A binder to this site on ThiS, a sulfur carrier protein from Gammaproteobacteria, faces a mixed chemical surface. Nonpolar side chains lie exposed along the strands and neighboring loops, with acidic groups close by, and the problem is to cover the former without stripping water from the latter.

The target sequence is: MEVLVNGETKQVSSDTLQSLLKELAFEGDFAVAVNSEFVPRSLYAEQAIQSGDQIDVLSPIAGG

The starting antibody Fv is: VH: EVQLVESGAEVKKPGSSVKVSCKASGYTSGILVIHWVRQAPGQGLEWMGGIIIQIEAAYYAQKFQGRVTITADESTSTAYMELSSLRSEDTAVYYCARHDFPGPRTLDVWGQGTTVTVSS VL: QSALTQPASVSGSLGQSVTISCTGTSSDVGGSNKISWYQQHPGKAPNLMIYETTRASGVSNRFSGSKSGNTASLTISGLQAEDEADYYCSSIDSYGVAVFGGGTKLTVL

Predicted complex (target, then binder):
């Protein structure tokens, strides 16, 4: 399926936010929103991902 | 409507520390991302760092790494910036500002500024 | 941390137009990073005016933003006395790192 991640189109096979974040190799502490709604870490496994979803990740890596 | 209110002005001696607070109210998103920006008299804006309050993830400009500590209290929606080993060149107005997330990556709401004066 | 370069000052007469430039590297301006513009009057906090080409809520349509290559531009048409202020460009990347330009003092003649 195809989703937007930080404004970029990505082809992904995951159907939950947890598996999507692992598939895209996000590590450490970050904030995530799906379709402009913040998703707490405790709900990552329950958050379904559908084609066309907008996923915003803020991953503060000090010194960038 | 989101509002940021900062703590009052501080007068400090060289070698001491200052801790500025930034209390948010009126926000409707599930997260709050706060940046700290300072401005010395007659100078430009200088980014110091930021924090994602709900996960207490702080990050710092390289220039301030080791002297600045940014913390938060999620229960009061308050961010804190502590600058240590103060020098006269740290005399500035210290602003907090909200990073619009998951919106455009902008600083769309600013505190009123906290004046910190470092003098001997 | 990358720098954004702005002219130190610009001036224009009442009713005219002025343009303030903001130049960076391809990673700062020309890449995926987006440029925002802030207005600051003396003694006041900065105020968000423009994100790329989109005006913040309540901002006059006399303010417009554009970008070409590694240079973003803020244009102010129909210059008014109240436009006399300092103007900063800025970007925030996906890691949350912000950078500011050095600021441009606009004088209205």
């Amino acid at each position: 399926m195809e989703v937007l991640v930080n404004g970029e189109t990505k082809q992904v096979s995951s159907d939950t936010l947890q598996s999507l974040l692992k598939e895209l190799a996000f590590e450490g502490d970050f904030a995530v929103a799906v379709n402009s709604e913040f998703v707490p870490r405790s709900l990552y496994a329950e958050q379904a991902i559908q084609s066309g979803d907008q996923i915003d990740v803020l991953s503060p890596i000090a010194g960038g | 409507e989101v509002q940021l209110v900062e703590s009052g002005a501080e007068v400090k001696k060289p070698g001491s520390s200052v801790k500025v607070s930034c209390k948010a109210s009126g926000y409707t998103s599930g997260i709050l991302v706060i940046h700290w920006v300072r401005q010395a008299p007659g100078q430009g804006l200088e980014w110091m760092g930021g924090i994602i309050i709900q996960i207490e993830a702080a990050y710092y400009a390289q220039k301030f790494q080791g002297r600045v500590t940014i913390t938060a209290d999620e229960s009061t929606s308050t961010a804190y910036m502590e600058l240590s080993s103060l020098r006269s060149e740290d005399t500035a107005v210290y602003y907090c500002a909200r990073h619009d997330f998951p919106g455009p990556r902008t600083l769309d709401v600013w505190g009123q500024g906290t004046t910190v004066t470092v003098s001997s | 941390q990358s720098a954004l370069t702005q002219p130190a000052s610009v001036s224009g007469s009442l009713g005219q137009s002025v343009t303030i430039s903001c130049t960076g590297t391809s990673s700062d301006v020309g890449g995926s990073n987006k440029i925002s513009w802030y207005q600051q009057h003396p003694g006041k906090a900065p105020n968000l005016m423009i994100y790329e080409t989109t005006r913040a809520s309540g901002v006059s349509n006399r303010f417009s933003g554009s970008k070409s290559g590694n240079t973003a531009s803020l244009t102010i048409s129909g210059l008014q006395a109240e436009d006399e202020a300092d103007y900063y460009c800025s970007s925030i990347d996906s890691y949350g790192v912000a950078v500011f330009g050095g600021g441009t003092k606009l004088t209205v003649l």

All structures and outcomes here are computed, with a prediction rather than an assay deciding each comparison. HC and LC mark the binder's heavy and light chains, each numbered sequentially. The starting design is the initial running best.

Step 1 makes HC Val33Phe/LC Tyr95Val, at residues that rest on target Leu58 and Ile61, respectively. Versus the running best, the variant is probably the weaker binder. It yields no reliable bound structure, so crowding at Leu58 and lost cover over Ile61 are only possible explanations.

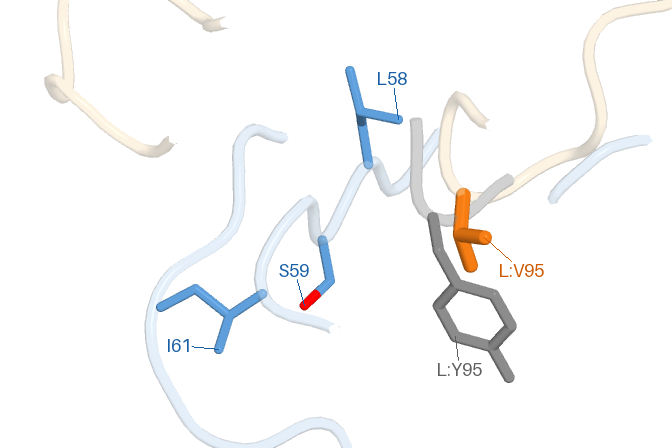
LC Tyr95Val is shown with the old side chain gray, the new one orange, and target Leu58, Ser59 and Ile61 blue. The close-ups each come from a single predicted structure, whose polar contacts are dashed; only those that persist from model to model count as bonds in the text.

Step 2 makes HC Gly30Ala/Ile55Trp/Tyr59Phe/Phe101Ile. HC Gly30 grazes target Phe38, HC Ile55 lies against target Asp29 and Phe30, HC Tyr59 meets target Pro60, and HC Phe101 covers target Ala31 and Asp56 through Leu58. Together the changes are predicted to strongly disfavor binding. The complex cannot be placed with confidence; losing the broad HC Phe101 contact is one plausible cause.

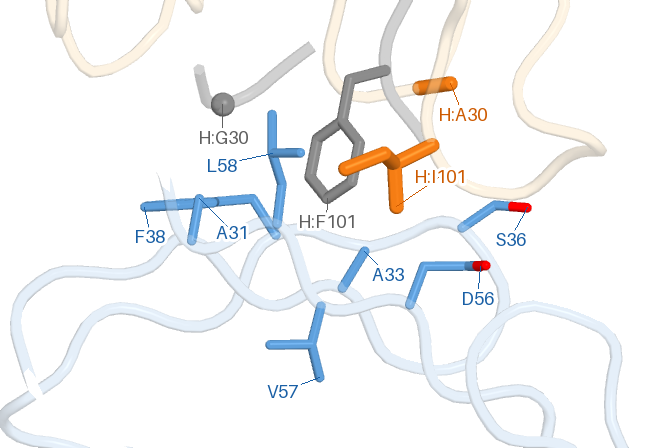
HC Phe101Ile/Gly30Ala appears with target Ala31, Phe38 and Asp56 through Leu58.

Step 3 makes HC Gly30Tyr/Ile31Trp, where the glycine skims target Phe38 and the isoleucine presses against it. The modelled interaction loses strength against the running best. No dependable pose emerges, and two adjacent rings may be more than this part of the loop can accommodate.

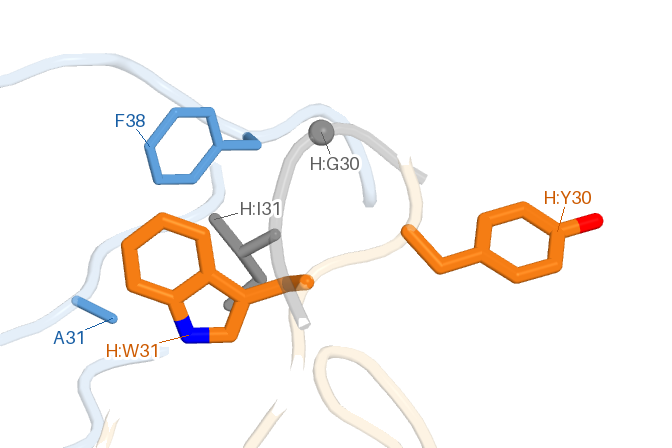
HC Ile31Trp/Gly30Tyr is drawn beside target Ala31 and Phe38.

Step 4 makes HC Gly30Trp/Phe101Tyr, altering the glycine near target Phe38 and the ring over target Ala31 and Asp56 through Leu58. The predicted bond with the target is much weaker than in the running best, and its geometry is uncertain. A buried hydroxyl or the bulk of tryptophan could be responsible.

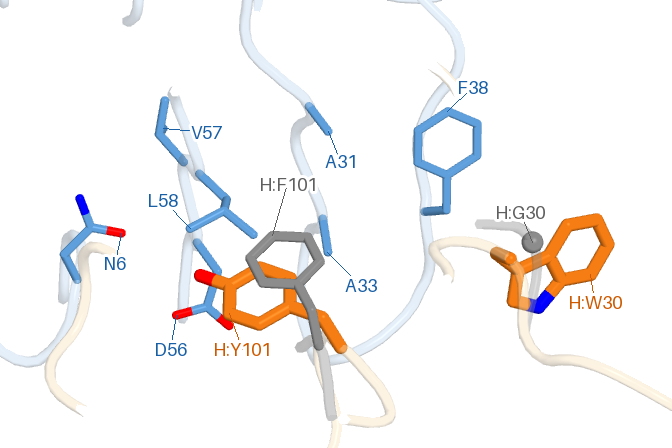
HC Phe101Tyr/Gly30Trp is shown with target Ala31, Phe38, Asp56 and Leu58.

Step 5 makes HC Gly30Asn/LC Tyr95Phe, at the edge of target Phe38 and on target Ile61, respectively. Computed engagement of the target persists about unchanged, and the starting design is retained. The asparagine now sits against Phe38, while the phenylalanine keeps the Ile61 contact, suggesting that the tyrosine hydroxyl contributes little.

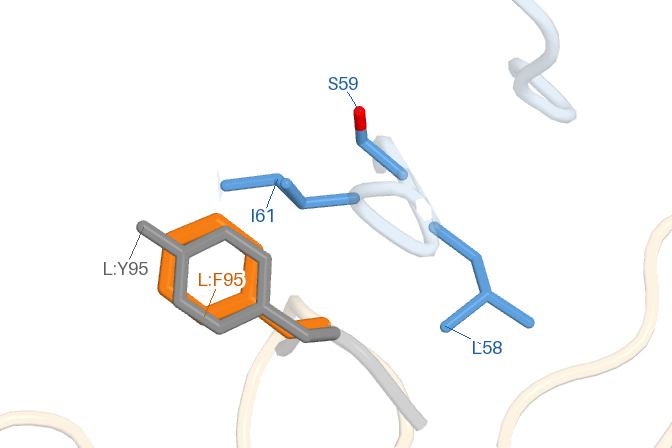
LC Tyr95Phe appears with target Leu58, Ser59 and Ile61.

Step 6 makes HC Gly30Tyr/Tyr59Asn/Phe101Met with LC Ser94Gln. The old HC residues respectively brush target Phe38, rest on Pro60 and cover the Leu58 patch; the serine lightly touches target Asn6 and Val57 through Ser59. Compared with the running best, the set is predicted to reduce affinity. Without a trustworthy pose, the removal of two contacting rings is only a tentative explanation.

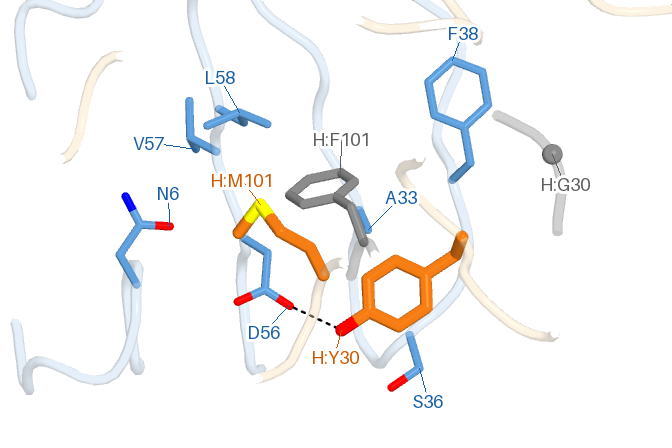
HC Phe101Met/Gly30Tyr is drawn with target Phe38 and Asp56 through Leu58.

Step 7 makes HC Ala57Thr with LC Tyr95Asn/Gly96Leu/Val97Ile. The alanine just reaches target Asp29 and Pro60, the tyrosine lies on target Ile61, the glycine grazes target Leu58, and the valine has no stable contact. Versus the running best, this variant is probably the stronger binder, and all four changes are carried forward.

The pose shifts. LC Leu96 settles on target Leu58 and Pro60, HC Thr57 also meets Pro60, and LC Asn95 only skims target Pro60 through Gly63. HC Ser29 gains a backbone hydrogen bond to the backbone of target Phe38, and HC Ile31 reaches target Val32 and Leu58. Meanwhile HC Val33, Ile52 and Ile55 release target Leu58, Ala31 and Asp29, respectively. Leucine plausibly covers nonpolar surface that glycine leaves open, although no single change can be credited.

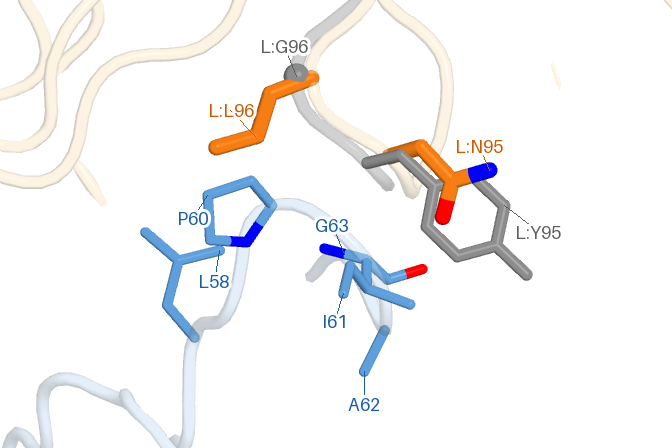
LC Tyr95Asn/Gly96Leu is shown with target Leu58, Pro60 and Ile61, the old binder laid onto the new pose.

Step 8 makes HC Ser29His/LC Ser94Ile. The HC serine holds the backbone bond to target Phe38, and the LC serine brushes target Ser59. The pair has a roughly neutral predicted influence on binding and is not kept. Histidine adds contact with target Glu37 and preserves the hydrogen bond, which needs no side-chain atoms. Isoleucine still only brushes Ser59, so it probably buries little extra surface.

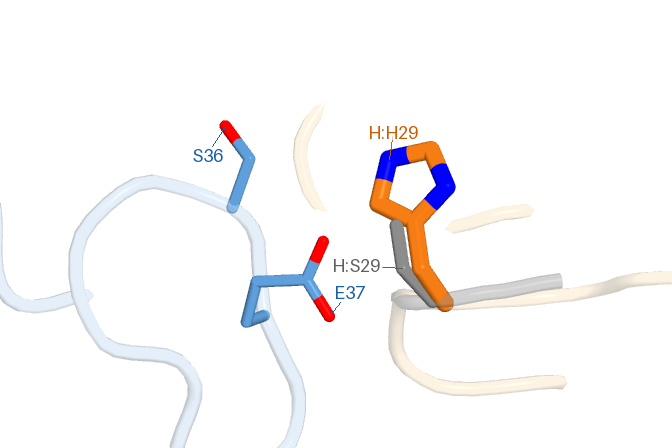
HC Ser29His appears beside target Ser36 and Glu37.

Step 9 makes HC Ser29Leu/Gly30Ala/Phe101Asp with LC Leu96Phe. The serine bonds to target Phe38, the glycine skims target Ser36 and Phe38, the phenylalanine covers target Asp56 and Leu58, and the leucine spans target Leu58 and Pro60. The modelled interaction loses strength against the running best. The backbone bond survives and LC Phe96 lies along target Leu58 through Pro60, but HC Asp101 sits close to target Asp56. Repulsion between these carboxylates likely contributes.

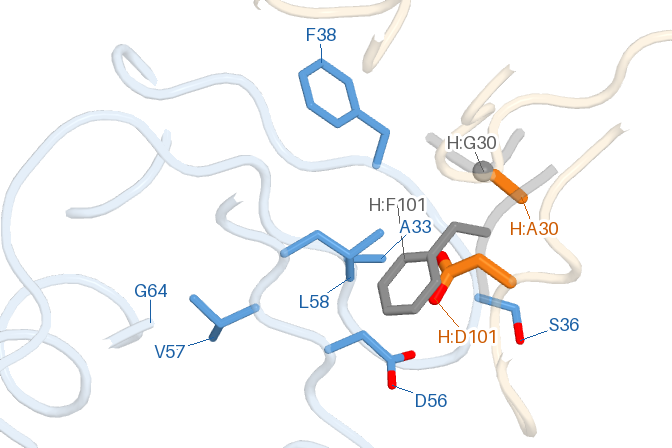
HC Phe101Asp/Gly30Ala is drawn with target Ser36, Phe38, Asp56 and Leu58.

Step 10 makes HC Gln54Val/LC Leu96His. The glutamine rests on target Phe38, and the leucine on target Leu58 and Pro60. The bond with the target is expected to be far weaker than in the running best. No convincing pose results; a polar imidazole may suit the nonpolar patch poorly, and valine may fall short of Phe38.

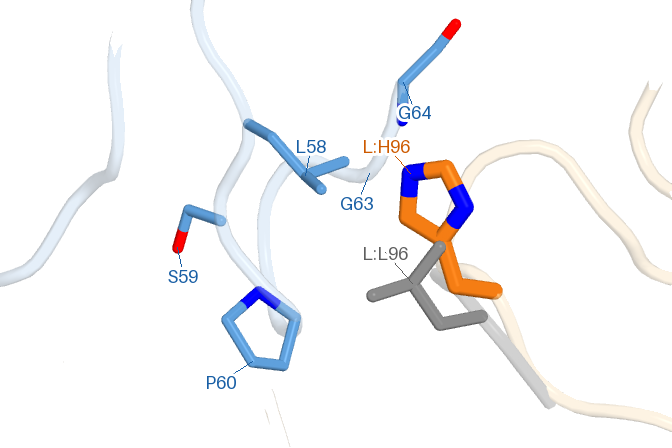
LC Leu96His is shown with target Leu58, Ser59 and Pro60, the variant laid onto the earlier pose.

Step 11 makes HC Ile55Phe/LC Leu96Phe. The isoleucine contacts target Phe30 and Ala31, and the leucine target Leu58 and Pro60. Predicted engagement of the target wanes. In a shifted pose, HC Phe55 adds target Asp29, to which HC Thr57 now hydrogen bonds, while LC Phe96 misses target Pro60. The backbone bond to target Phe38 disappears, and HC Ile31 leaves target Val32 and Leu58. The larger rings may displace the binder, costing more than the new contacts return.

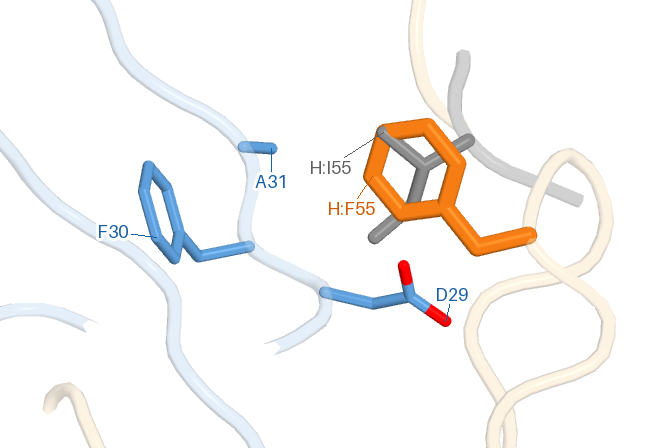
HC Ile55Phe appears with target Asp29, Phe30 and Ala31.

Step 12 makes HC Gly30Asp/Ile31Tyr. The glycine lightly touches target Ser36 and Phe38, while the isoleucine nestles against target Ala31, Val32, Ala33 and Leu58. Compared with the running best, the pair is predicted to reduce affinity sharply. The bound arrangement is unresolved, but tyrosine may not fit the isoleucine's space, and aspartate could bring negative charge near target Glu37.

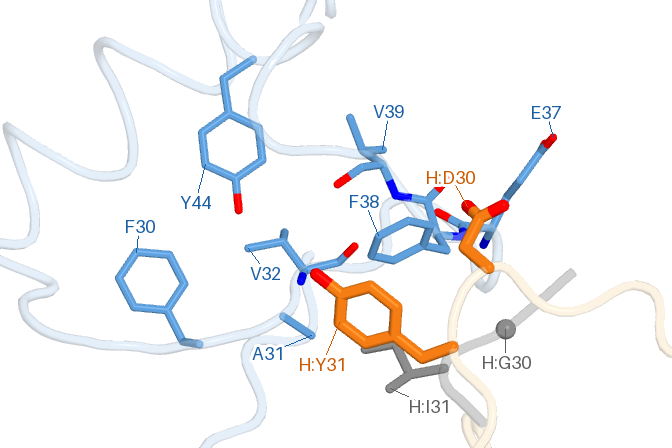
HC Ile31Tyr/Gly30Asp is drawn with target Ala31, Val32, Glu37 and Phe38, the variant laid onto the earlier pose.

Step 13 makes HC Gly30Leu/Phe101Asn with LC Asn95Tyr/Leu96Met. The glycine skims target Ser36 and Phe38, and the asparagine target Pro60 through Gly63. The phenylalanine and leucine share target Leu58, also touching Asp56 and Pro60, respectively. Versus the running best, the variant is probably the weaker binder. HC Leu30 meets target Ser36 and Glu37, LC Tyr95 rests on target Ile61, and LC Met96 retains the leucine's partners. HC Asn101 keeps only target Leu58, so losing the ring may outweigh the additions.

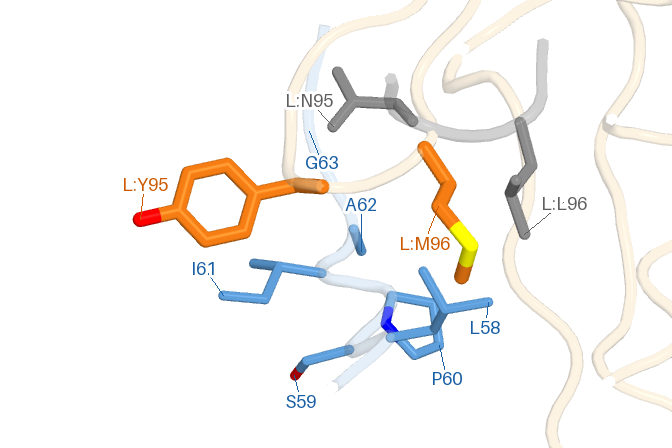
LC Leu96Met/Asn95Tyr is shown with target Leu58 through Gly63.

Step 14 makes LC Ser32Asn/Ile92Leu, at positions with no persistent target contact. The pair is predicted to favor binding, and the variant becomes the running best. Neither new residue contacts the target steadily, though HC Ile55 regains target Asp29. The effect may be indirect, and the contacts do not readily explain it.

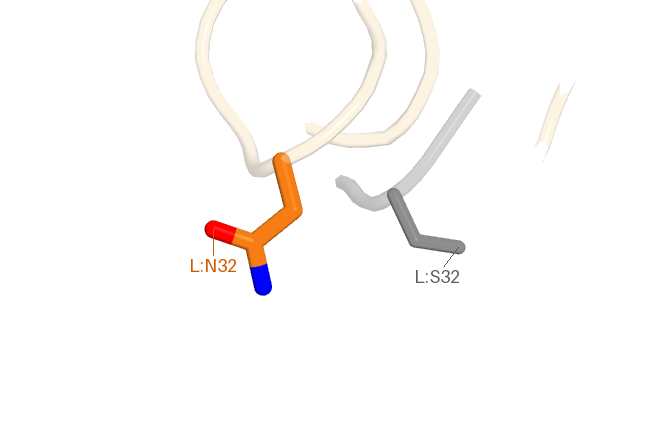
LC Ser32Asn is shown with no target residue close enough to draw.

Step 15 makes HC Ser29Trp/Phe101Lys, replacing the serine bonded to target Phe38 and the ring over target Asp56 and Leu58. The computed interaction loses a great deal of strength against the running best. Tryptophan merely grazes target Ser36, and the Phe38 bond is lost. HC Gly30 gains a backbone bond to target Ser36 and HC Tyr59 meets target Pro60, but HC Ile31 and Pro102 leave target Phe38 and Asp56, respectively. Lysine lies against Asp56 and Leu58 with no evident salt bridge, so both its charge and the disturbed loop contacts may be costly.

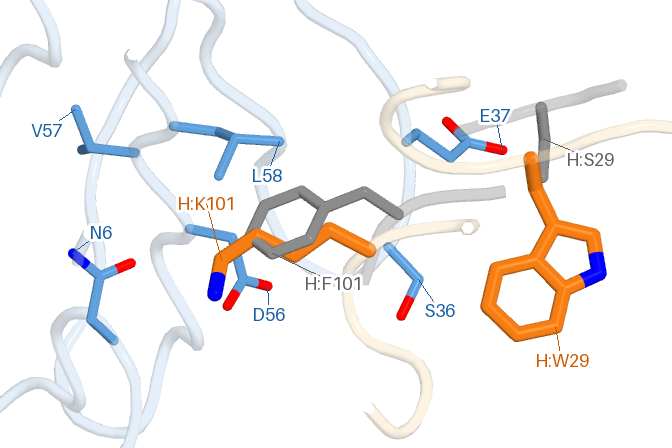
HC Phe101Lys/Ser29Trp appears with target Ser36, Glu37, Asp56 and Leu58.

Step 16 makes HC Ser29Leu/Asp100Glu. The serine supplies the backbone bond to target Phe38, and the aspartate has no lasting contact. The modelled bond with the target is stronger than in the running best, and both changes are kept. Leucine preserves the hydrogen bond and adds packing against target Ser36 and Glu37, while glutamate finds no steady partner. That packing plausibly helps, although it is not isolated, and the same leucine fails to offset its companions in step 9.

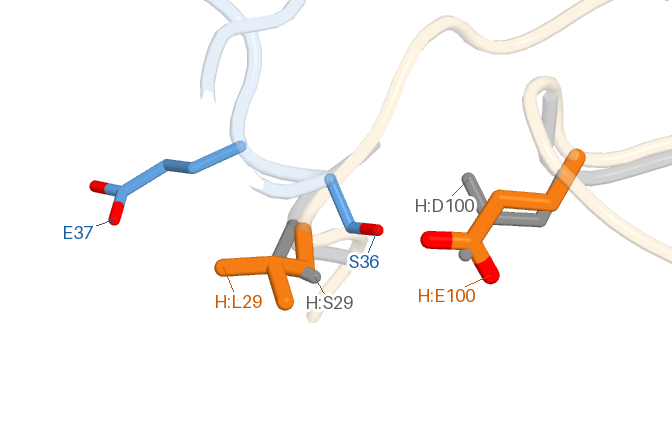
HC Ser29Leu/Asp100Glu is drawn with target Ser36 and Glu37.

The overall best design therefore carries HC Ser29Leu/Ala57Thr/Asp100Glu and LC Ser32Asn/Ile92Leu/Tyr95Asn/Gly96Leu/Val97Ile. It is predicted to bind far better than the start, with moderate confidence in the modelled interface.

Its sequence is: VH: EVQLVESGAEVKKPGSSVKVSCKASGYTLGILVIHWVRQAPGQGLEWMGGIIIQIETAYYAQKFQGRVTITADESTSTAYMELSSLRSEDTAVYYCARHEFPGPRTLDVWGQGTTVTVSS VL: QSALTQPASVSGSLGQSVTISCTGTSSDVGGNNKISWYQQHPGKAPNLMIYETTRASGVSNRFSGSKSGNTASLTISGLQAEDEADYYCSSLDSNLIAVFGGGTKLTVL

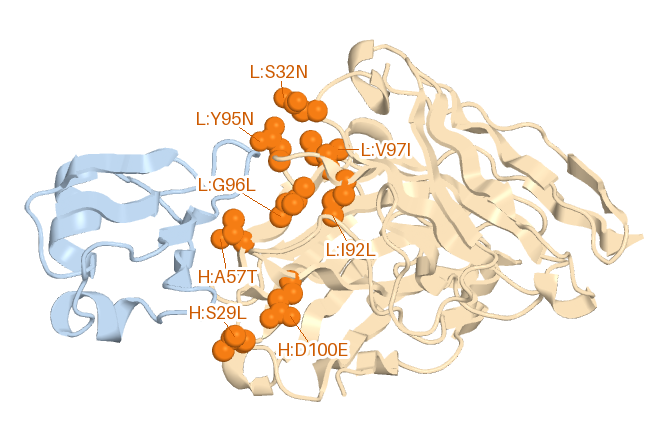
The whole final complex is shown with the target pale blue, the binder pale orange, and side chains that differ from the start as orange spheres.

The predictions favor a binder that surrounds target Leu58 with nonpolar side chains: isoleucines at HC 31 and 52, phenylalanine at HC 101 and leucine at LC 96. On one flank, they favor a backbone hydrogen bond from HC 29 to target Phe38, with a leucine side chain along target Ser36 and Glu37 and with HC Gln54 against Phe38. Moderately sized residues complete the interface, with HC Ile55 on target Asp29 through Ala31, HC Thr57 on target Pro60, and LC Asn95 and Ile97 on target Ile61.

The predictions disfavor variants that put aromatic rings at HC 30, 31, 33 or 55, replace HC Phe101 or LC Leu96, or set a carboxylate beside target Asp56. Because every change is tested alongside others, these preferences remain inferences. They point to close nonpolar packing that preserves the backbone bond, since extra bulk or extra contacts alone do not reliably improve predicted binding.